User: How does this minibinder sit on its target, a Clostridium 5'(3')-deoxyribonucleotidase?

Starting design: MSTVADQDRSLDELERYASPRDLAAMVELAKAKLDELPPDDRPLTPREARIRRFAELVIIRFGGGPEGLERYRRRR

Target: MNKPTLGIDLDTTLNTLDREWVKRYNEIYKDKLLPSDIKGWDIENYVKPECGKKIYDILKEPHFFRNLGVQPFAETALEELTSIFNIYIVSATHYKVCEDKGNWIKEKFPFISYQNIIFCHNKGLVHLDILIDDNPLNLENFKGNKILFDAHHNKSENRFVRARDWYEAKALCESLKDFL

Co-folded model of the target and the binder:
């Protein structure tokens, strides 16, 4: 019997990019921005004018992605879901940071084979049974079952089933398995 | 392959953690899955029977009880 396949986004879905990016910005620009203040996709619209698009330079800092935290319960949830699914990490990633993200996954989720890491900007090309992603555009292009992972920048999205945390995401995946 | 007990655990976890909106969406998915099954004039495969059982349980648990399932059946 072949296990069904579960694709999981990396940034903000598994790692704490949402918090750590803002934290680093506040340190550099002496601001008090909260992750919850970022209610849309273009973070440059929420930062000081003198920062603007320089906000993206933080993502290029040495080992920035290597040193991120993990979303609550994600380690336990993914480990338990391996009994049901073949899990793949599917991340839109600039090639210069792929090694850091790969090493981060190896450290935090050692039960996921390196062969199950997919760096891909067009997730509609990936043929899996379920995709969990915080970006509605990635879900829109995906052909399987879709779960939107809750984030401050996607609160207005209503087209998809929403997981508010990894406890709910795990329960949804377990139920979706019974329709596969 | 899910057993009856596995399906009951899945429903319990869904009830515990899913929002009312997500539960409503799962009920609509269950109805869509039932609509995809073959007409009643032939036996279901084991996979089809498993999907039917789980979909009906979702409707009963979250979609208006046995009366909700009966409403779905009359609409078919």
């Amino acid at each position: 019997m072949n296990k069904p396949t579960l694709g999981i986004d990396l940034d903000t879905t598994l790692n704490t990019l949402d918090r750590e990016w803002v934290k680093r910005y506040n340190e550099i620009y002496k601001d008090k921005l909260l992750p919850s203040d970022i209610k849309g996709w273009d973070i440059e619209n929420y930062v000081k004018p003198e920062c603007g698009k320089k906000i993206y330079d933080i993502l290029k800092e040495p080992h920035f992605f290597r040193n991120l935290g993990v979303q609550p319960f994600a380690e336990t949830a993914l480990e338990e879901l391996t009994s049901i699914f073949n899990i793949y990490i599917v991340s839109a990633t600039h090639y210069k940071v792929c090694e850091d993200k790969g090493n981060w996954i190896k450290e935090k989720f050692p039960f996921i084979s390196y062969q199950n890491i997919i760096f891909c900007h067009n997730k509609g090309l990936v043929h899996l049974d379920i995709l969990i992603d915080d970006n509605p555009l990635n879900l829109e292009n995906f052909k399987g079952n879709k779960i939107l992972f809750d984030a401050h920048h996607n609160k207005s999205e209503n087209r998809f089933v929403r997981a508010r945390d990894w406890y709910e995401a795990k329960a949804l995946c377990e139920s979706l398995k019974d329709f596969l | 392959m899910s057993t009856v007990a596995d399906q009951d655990r899945s429903l319990d976890e869904l009830e515990r953690y899913a929002s009312p909106r997500d539960l409503a969406a799962m009920v609509e998915l269950a109805k869509a899955k039932l609509d995809e099954l073959p007409p009643d004039d032939r036996p279901l495969t084991p996979r089809e029977a498993r999907i039917r059982r789980f979909a009906e349980l979702v409707i009963i648990r979250f979609g208006g009880g046995p009366e909700g399932l009966e409403r779905y059946r009359r609409r078919r």

Reply: Its three helices gather around the target's C-terminal helix. Binder Met26, Leu29, Ala30, Lys33, Ile51 and Phe54 surround target Phe179, while binder Tyr17, Ser19 and Asp22 hydrogen-bond to the target's backbone near that helix's other end. All structures and outcomes here are predictions, so experiments might disagree.

User: Binder Leu29 rests against target Phe179. Does L29A make a better binder?

Reply: No, it is predicted to be much poorer, with no reliable pose. Alanine probably leaves a gap beside the aromatic ring.

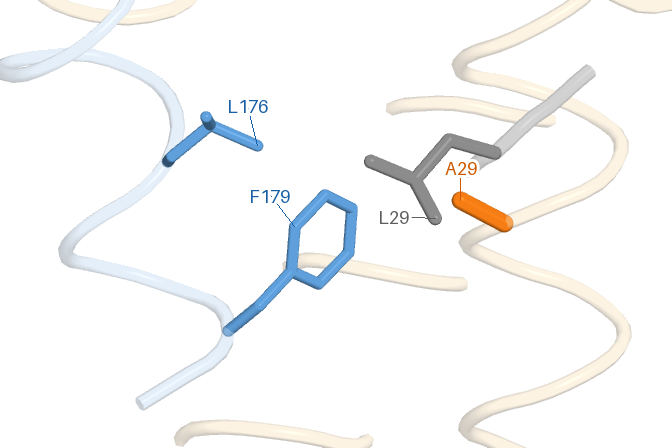
L29A beside target Leu176 and Phe179, with the old side chain gray, the new one orange and target residues blue. Throughout, dashed lines are the polar contacts of just the one model drawn; only those that persist from model to model count as bonds in the text.

User: Does Y17E+S19D+M26L improve binding? Binder Tyr17 contacts target Arg164, Tyr167, Glu168 and Ala171, Ser19 bonds to target Glu168, and Met26 touches target Leu176 and Phe179.

Reply: No, predicted binding declines sharply, and no clear pose emerges. Two new carboxylates may be repelled by target Glu168, though the replacements aren't tested separately.

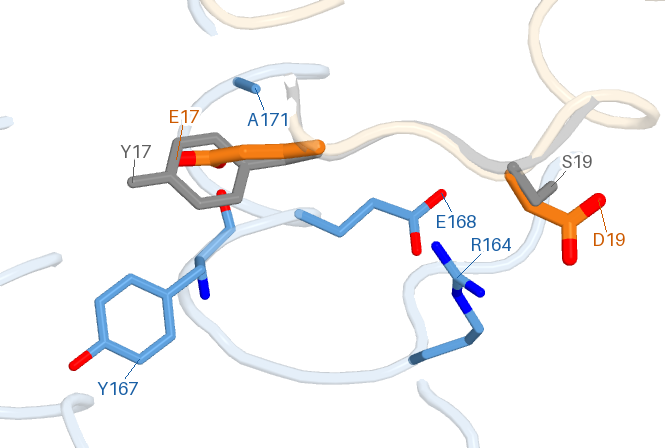
Y17E+S19D overlaid on the earlier pose, near target Arg164, Tyr167, Glu168 and Ala171.

User: I'm thinking about M1W+S10Q+L14S. Binder Met1 touches the target's Met1, Ser10 bonds to target Asp178, and Leu14 lies against target Leu172 and Ser175. Worth it?

Reply: Probably not; binding is predicted to fall steeply, and the placement is uncertain. Losing leucine's hydrophobic bulk could contribute.

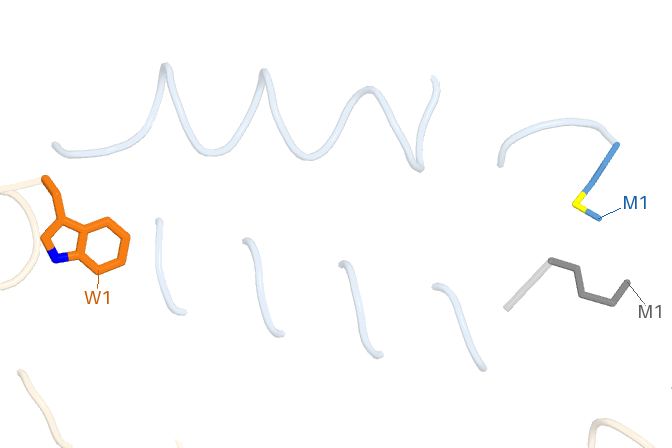
M1W overlaid on the earlier pose, beside target Met1.

User: What is the expected outcome of S2A+K33Q+R47A? Binder Ser2 bonds to target Lys177 and Asp178, Lys33 touches target Phe179, and Arg47 bonds to target Leu180's backbone.

Reply: Probably greatly diminished binding, without a dependable pose. Alanine side chains cannot form those hydrogen bonds, which may loosen the grip.

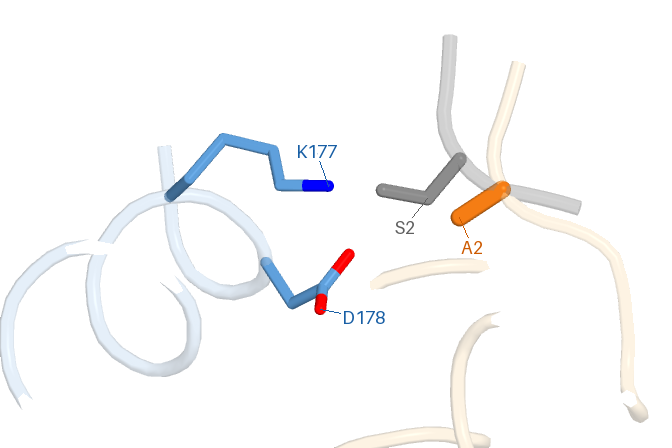
S2A overlaid on the earlier pose, near target Lys177 and Asp178.

User: Binder Gln7 grazes target Asp178, while Ala30 meets target Phe179 and Ala55 just brushes it. Is Q7H+A30Q+A55S a better binder?

Reply: No, it is modelled as far poorer, with no settled placement. Glutamine might crowd the pocket around target Phe179.

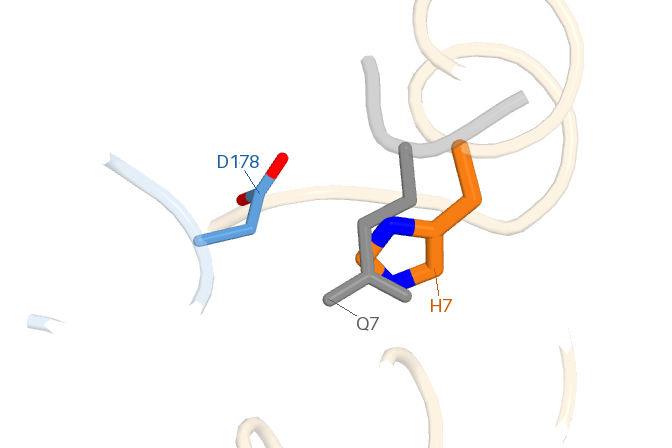
Q7H overlaid on the earlier pose, beside target Asp178.

User: Binder Asp22, in helix 2, touches target Val161, bonds to target Arg162's backbone and sits near target Glu168. Does D22S improve binding?

Reply: Yes, predicted binding improves. Serine keeps the backbone bond and adds a hydrogen bond to target Glu168, probably turning repulsion between two acids into attraction. This variant becomes the best design so far.

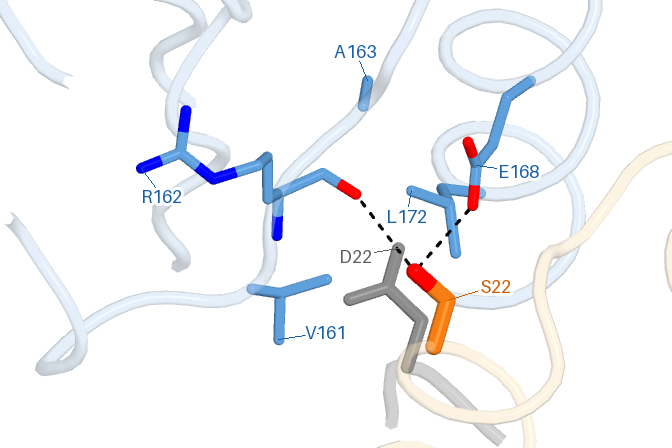
D22S among target Val161, Arg162, Glu168 and Leu172.

User: Is M1Y+S19H+S22F worth adding? Binder Met1 only skims the target, Ser19 contacts target Arg164 and Glu168, and Ser22 makes those two bonds.

Reply: Probably not; a large drop is predicted. The pose shifts: Tyr1 reaches target Leu180, His19 has no lasting contact, and Phe22 meets target Ala171 and Leu172. That packing apparently cannot make up for the lost hydrogen bonds.

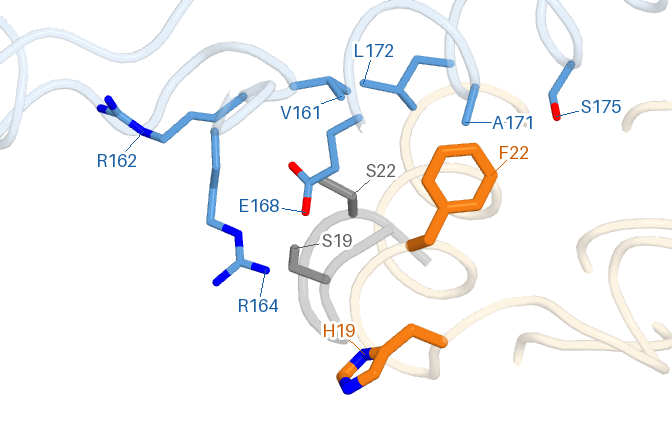
S19H+S22F near target Arg162, Arg164, Glu168, Ala171 and Leu172.

User: What should I expect from S22Y+M26V+K33M? Binder Ser22 bridges target Arg162 and Glu168, Met26 touches target Leu172, Ser175 and Phe179, and Lys33 meets that ring too.

Reply: Probably much weaker binding, with no trustworthy pose. Both variants with an aromatic ring at binder position 22 fare badly, suggesting limited room, though neither isolates it.

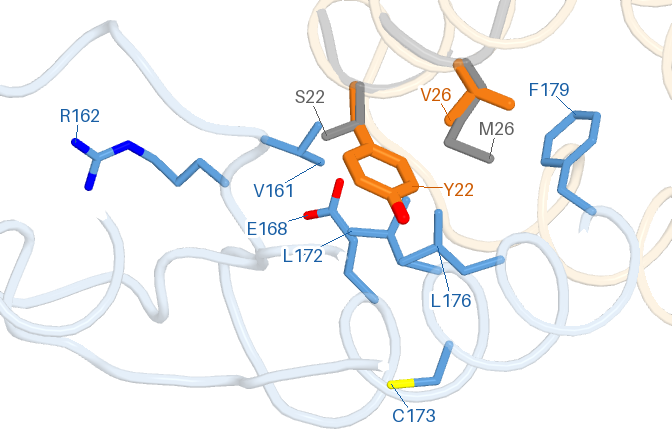
S22Y+M26V overlaid on the earlier pose, near target Arg162, Glu168, Leu172 and Phe179.

User: Binder Leu14 touches target Ser175, and Lys33 and Ile51 flank target Phe179. Does L14M+K33Y+I51V beat the best design so far?

Reply: No, it is predicted to bind far worse. All three keep those contacts, and Tyr33 adds a bond to target Asn145. Elsewhere some contacts form and others break, leaving the drop unexplained.

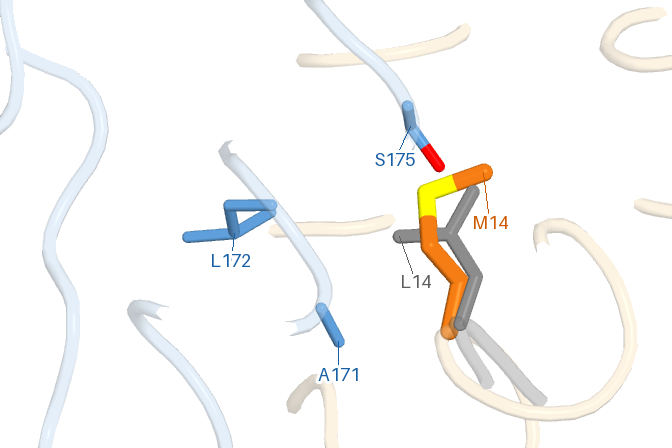
L14M beside target Ala171, Leu172 and Ser175.

User: Does binding improve with E13D+R47Q+F54I? Binder Glu13 touches target Ala171 near target Glu174, Arg47 bonds to target Leu180, and Phe54 covers target Ser175, Asp178 and Phe179.

Reply: No, computed binding declines greatly. Asp13 still faces a like charge, Gln47 loses the bond, and Ile54 misses target Ser175. Binder Ile51 also leaves target Phe179, so thinner packing may contribute.

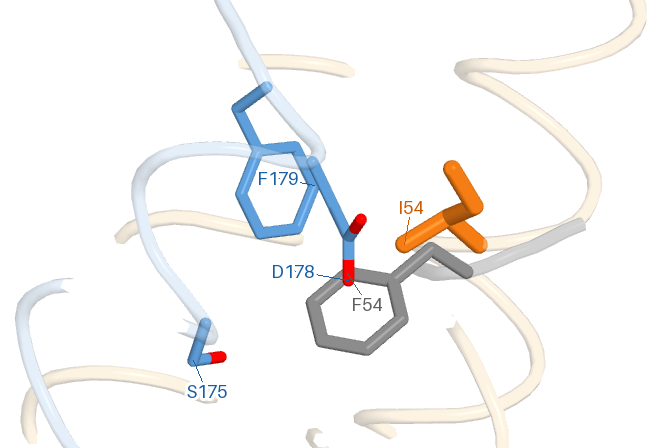
F54I beside target Ser175, Asp178 and Phe179.

User: I'm considering Q7M+E13R+F54Y. Binder Gln7 leans on target Asp178, with Glu13 and Phe54 placed as just described. Worth it?

Reply: Probably, yes; a gain is predicted. Met7 stays against target Asp178, Arg13 forms a salt bridge with target Glu174 despite nearby target Lys170, and Tyr54 keeps the ring's packing while hydrogen-bonding to target Ser175. Charge reversal and the added hydroxyl plausibly help, though neither is isolated. All three replacements carry forward.

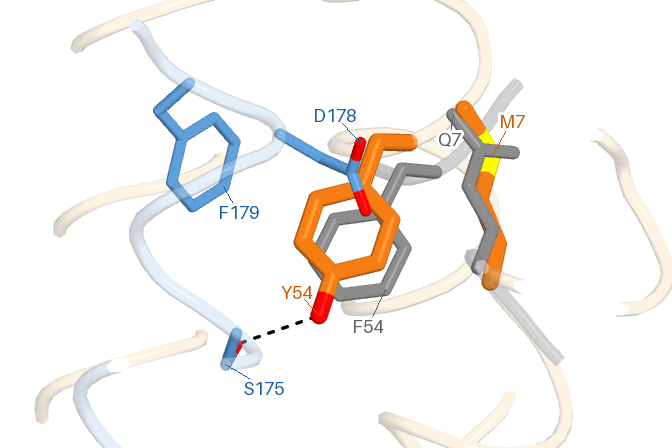
Q7M+F54Y beside target Ser175, Asp178 and Phe179.

User: What is the expected outcome of M7K+R13Y+L29I? Binder Met7 touches target Asp178, Arg13 pairs with target Glu174, and Leu29 meets target Phe179.

Reply: Probably much diminished binding. Lys7 gains a salt bridge to target Asp178 and Ile29 keeps its contact, but Tyr13 trades its salt bridge for packing against target Ala171. That trade, or isoleucine's different branching, may outweigh the gain.

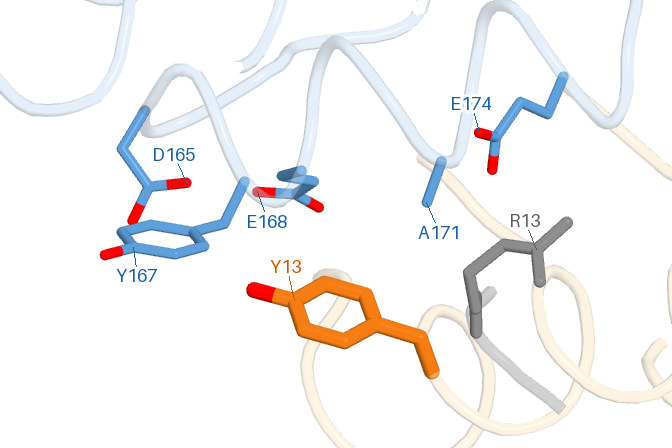
R13Y near target Tyr167, Ala171 and Glu174.

User: Binder Met26 now lies against target Leu172 and Leu176. Does M26Q make a better binder?

Reply: No, the two are predicted to be on par. Glutamine, similar in length, still reaches target Leu172, which may suffice. Methionine stays in the best design so far.

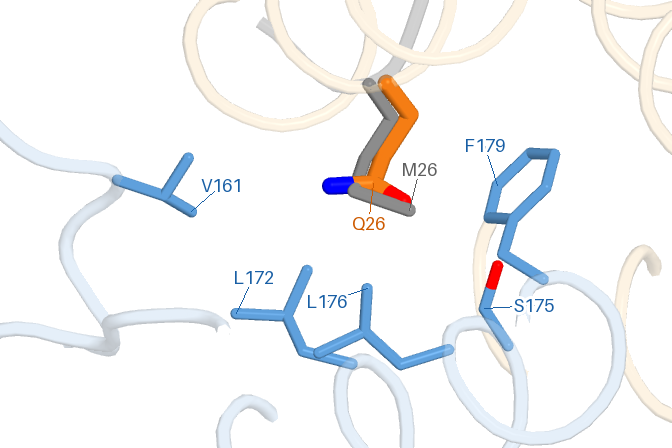
M26Q among target Leu172, Ser175, Leu176 and Phe179.

User: Does S10T+M26Q+P39A improve binding? Binder Ser10 grazes target Glu174, Met26 sits as before, and Pro39, in a loop, has no regular target contact.

Reply: Yes, modelled binding improves, and all three are kept. Thr10 nestles against target Glu174 and Ser175, Gln26 touches target Leu172 and bonds to target Ser175, and Ala39 still lacks a partner. Since M26Q alone is neutral, the gain seems to need at least one other replacement, perhaps threonine with its extra methyl group.

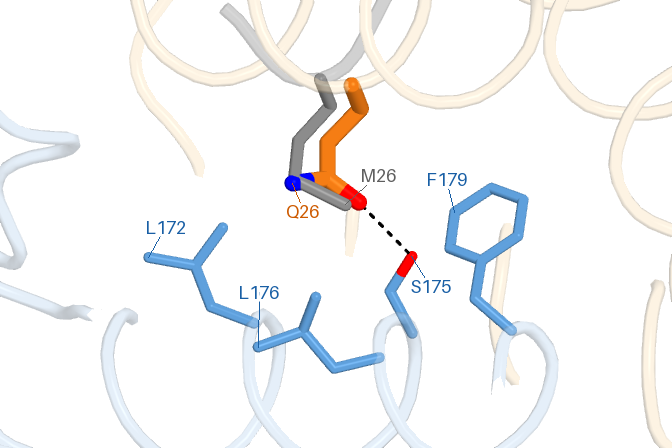
M26Q in the combined variant, beside target Leu172, Ser175, Leu176 and Phe179.

User: Is R21F+R50Q+Y54R worth trying? Binder Arg21 bonds to target Asn158, Arg50 to the backbone of target Lys177 and Asp178, and Tyr54 covers target Ser175, Asp178 and Phe179.

Reply: Probably not; predicted binding falls sharply. The binder shifts, Phe21 meets target Arg164, and Gln50 disengages. Arg54 forms a salt bridge with target Asp178, apparently too little to offset the lost hydrogen bonds.

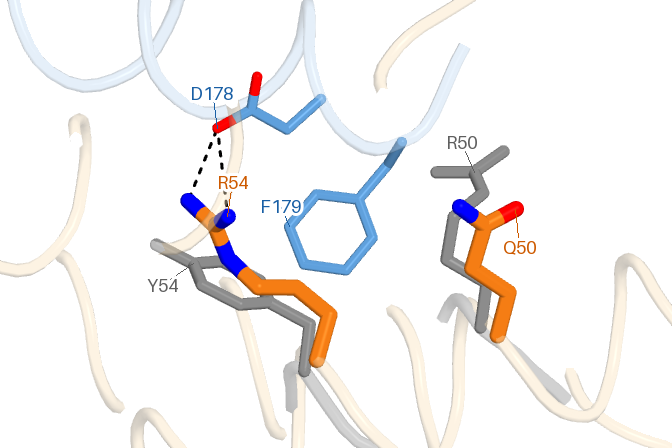
R50Q+Y54R near target Asp178 and Phe179, with the old binder overlaid on the new pose.

User: Which design is best overall?

Reply: The one carrying Q7M+S10T+E13R+D22S+M26Q+P39A+F54Y, predicted to bind far better than the start, with a confidently modelled interface.

Final design: MSTVADMDRTLDRLERYASPRSLAAQVELAKAKLDELPADDRPLTPREARIRRYAELVIIRFGGGPEGLERYRRRR

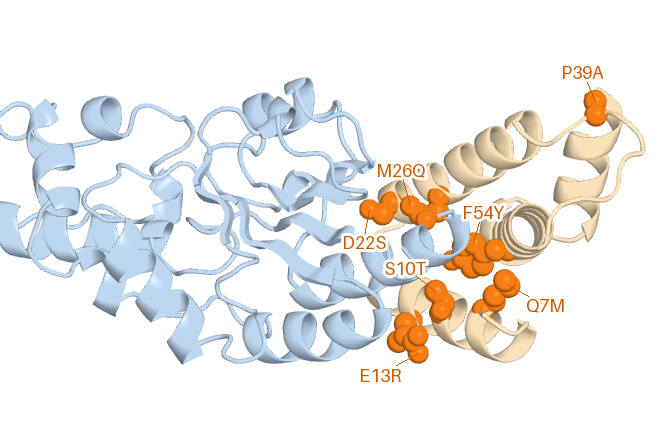
The final complex, with the target pale blue, the binder pale orange and side chains that differ from the start as orange spheres.

User: What does this target want from a binder?

Reply: The predictions favor a snug, largely nonpolar pocket for target Phe179, built from binder Leu29, Ala30, Lys33, Ile51 and an aromatic ring at 54, with Leu14 packing farther along the target helix. Around target Ser175, they favor side chains combining packing with a polar group: binder Thr10, Gln26 and Tyr54.

Near the target's acids, they favor a small, neutral hydrogen-bond donor at binder position 22, the only gain traced to a single replacement, and arginine at 13. Binder Ser2, Tyr17, Ser19, Arg21, Arg47 and Arg50 supply the outlying hydrogen bonds.

They disfavor trimming binder Leu29 to alanine. Less certainly, because the evidence comes from combined replacements, they also disfavor bulky rings at 22, extra acids near target Glu168, and giving up those outlying bonds, even in exchange for a new salt bridge.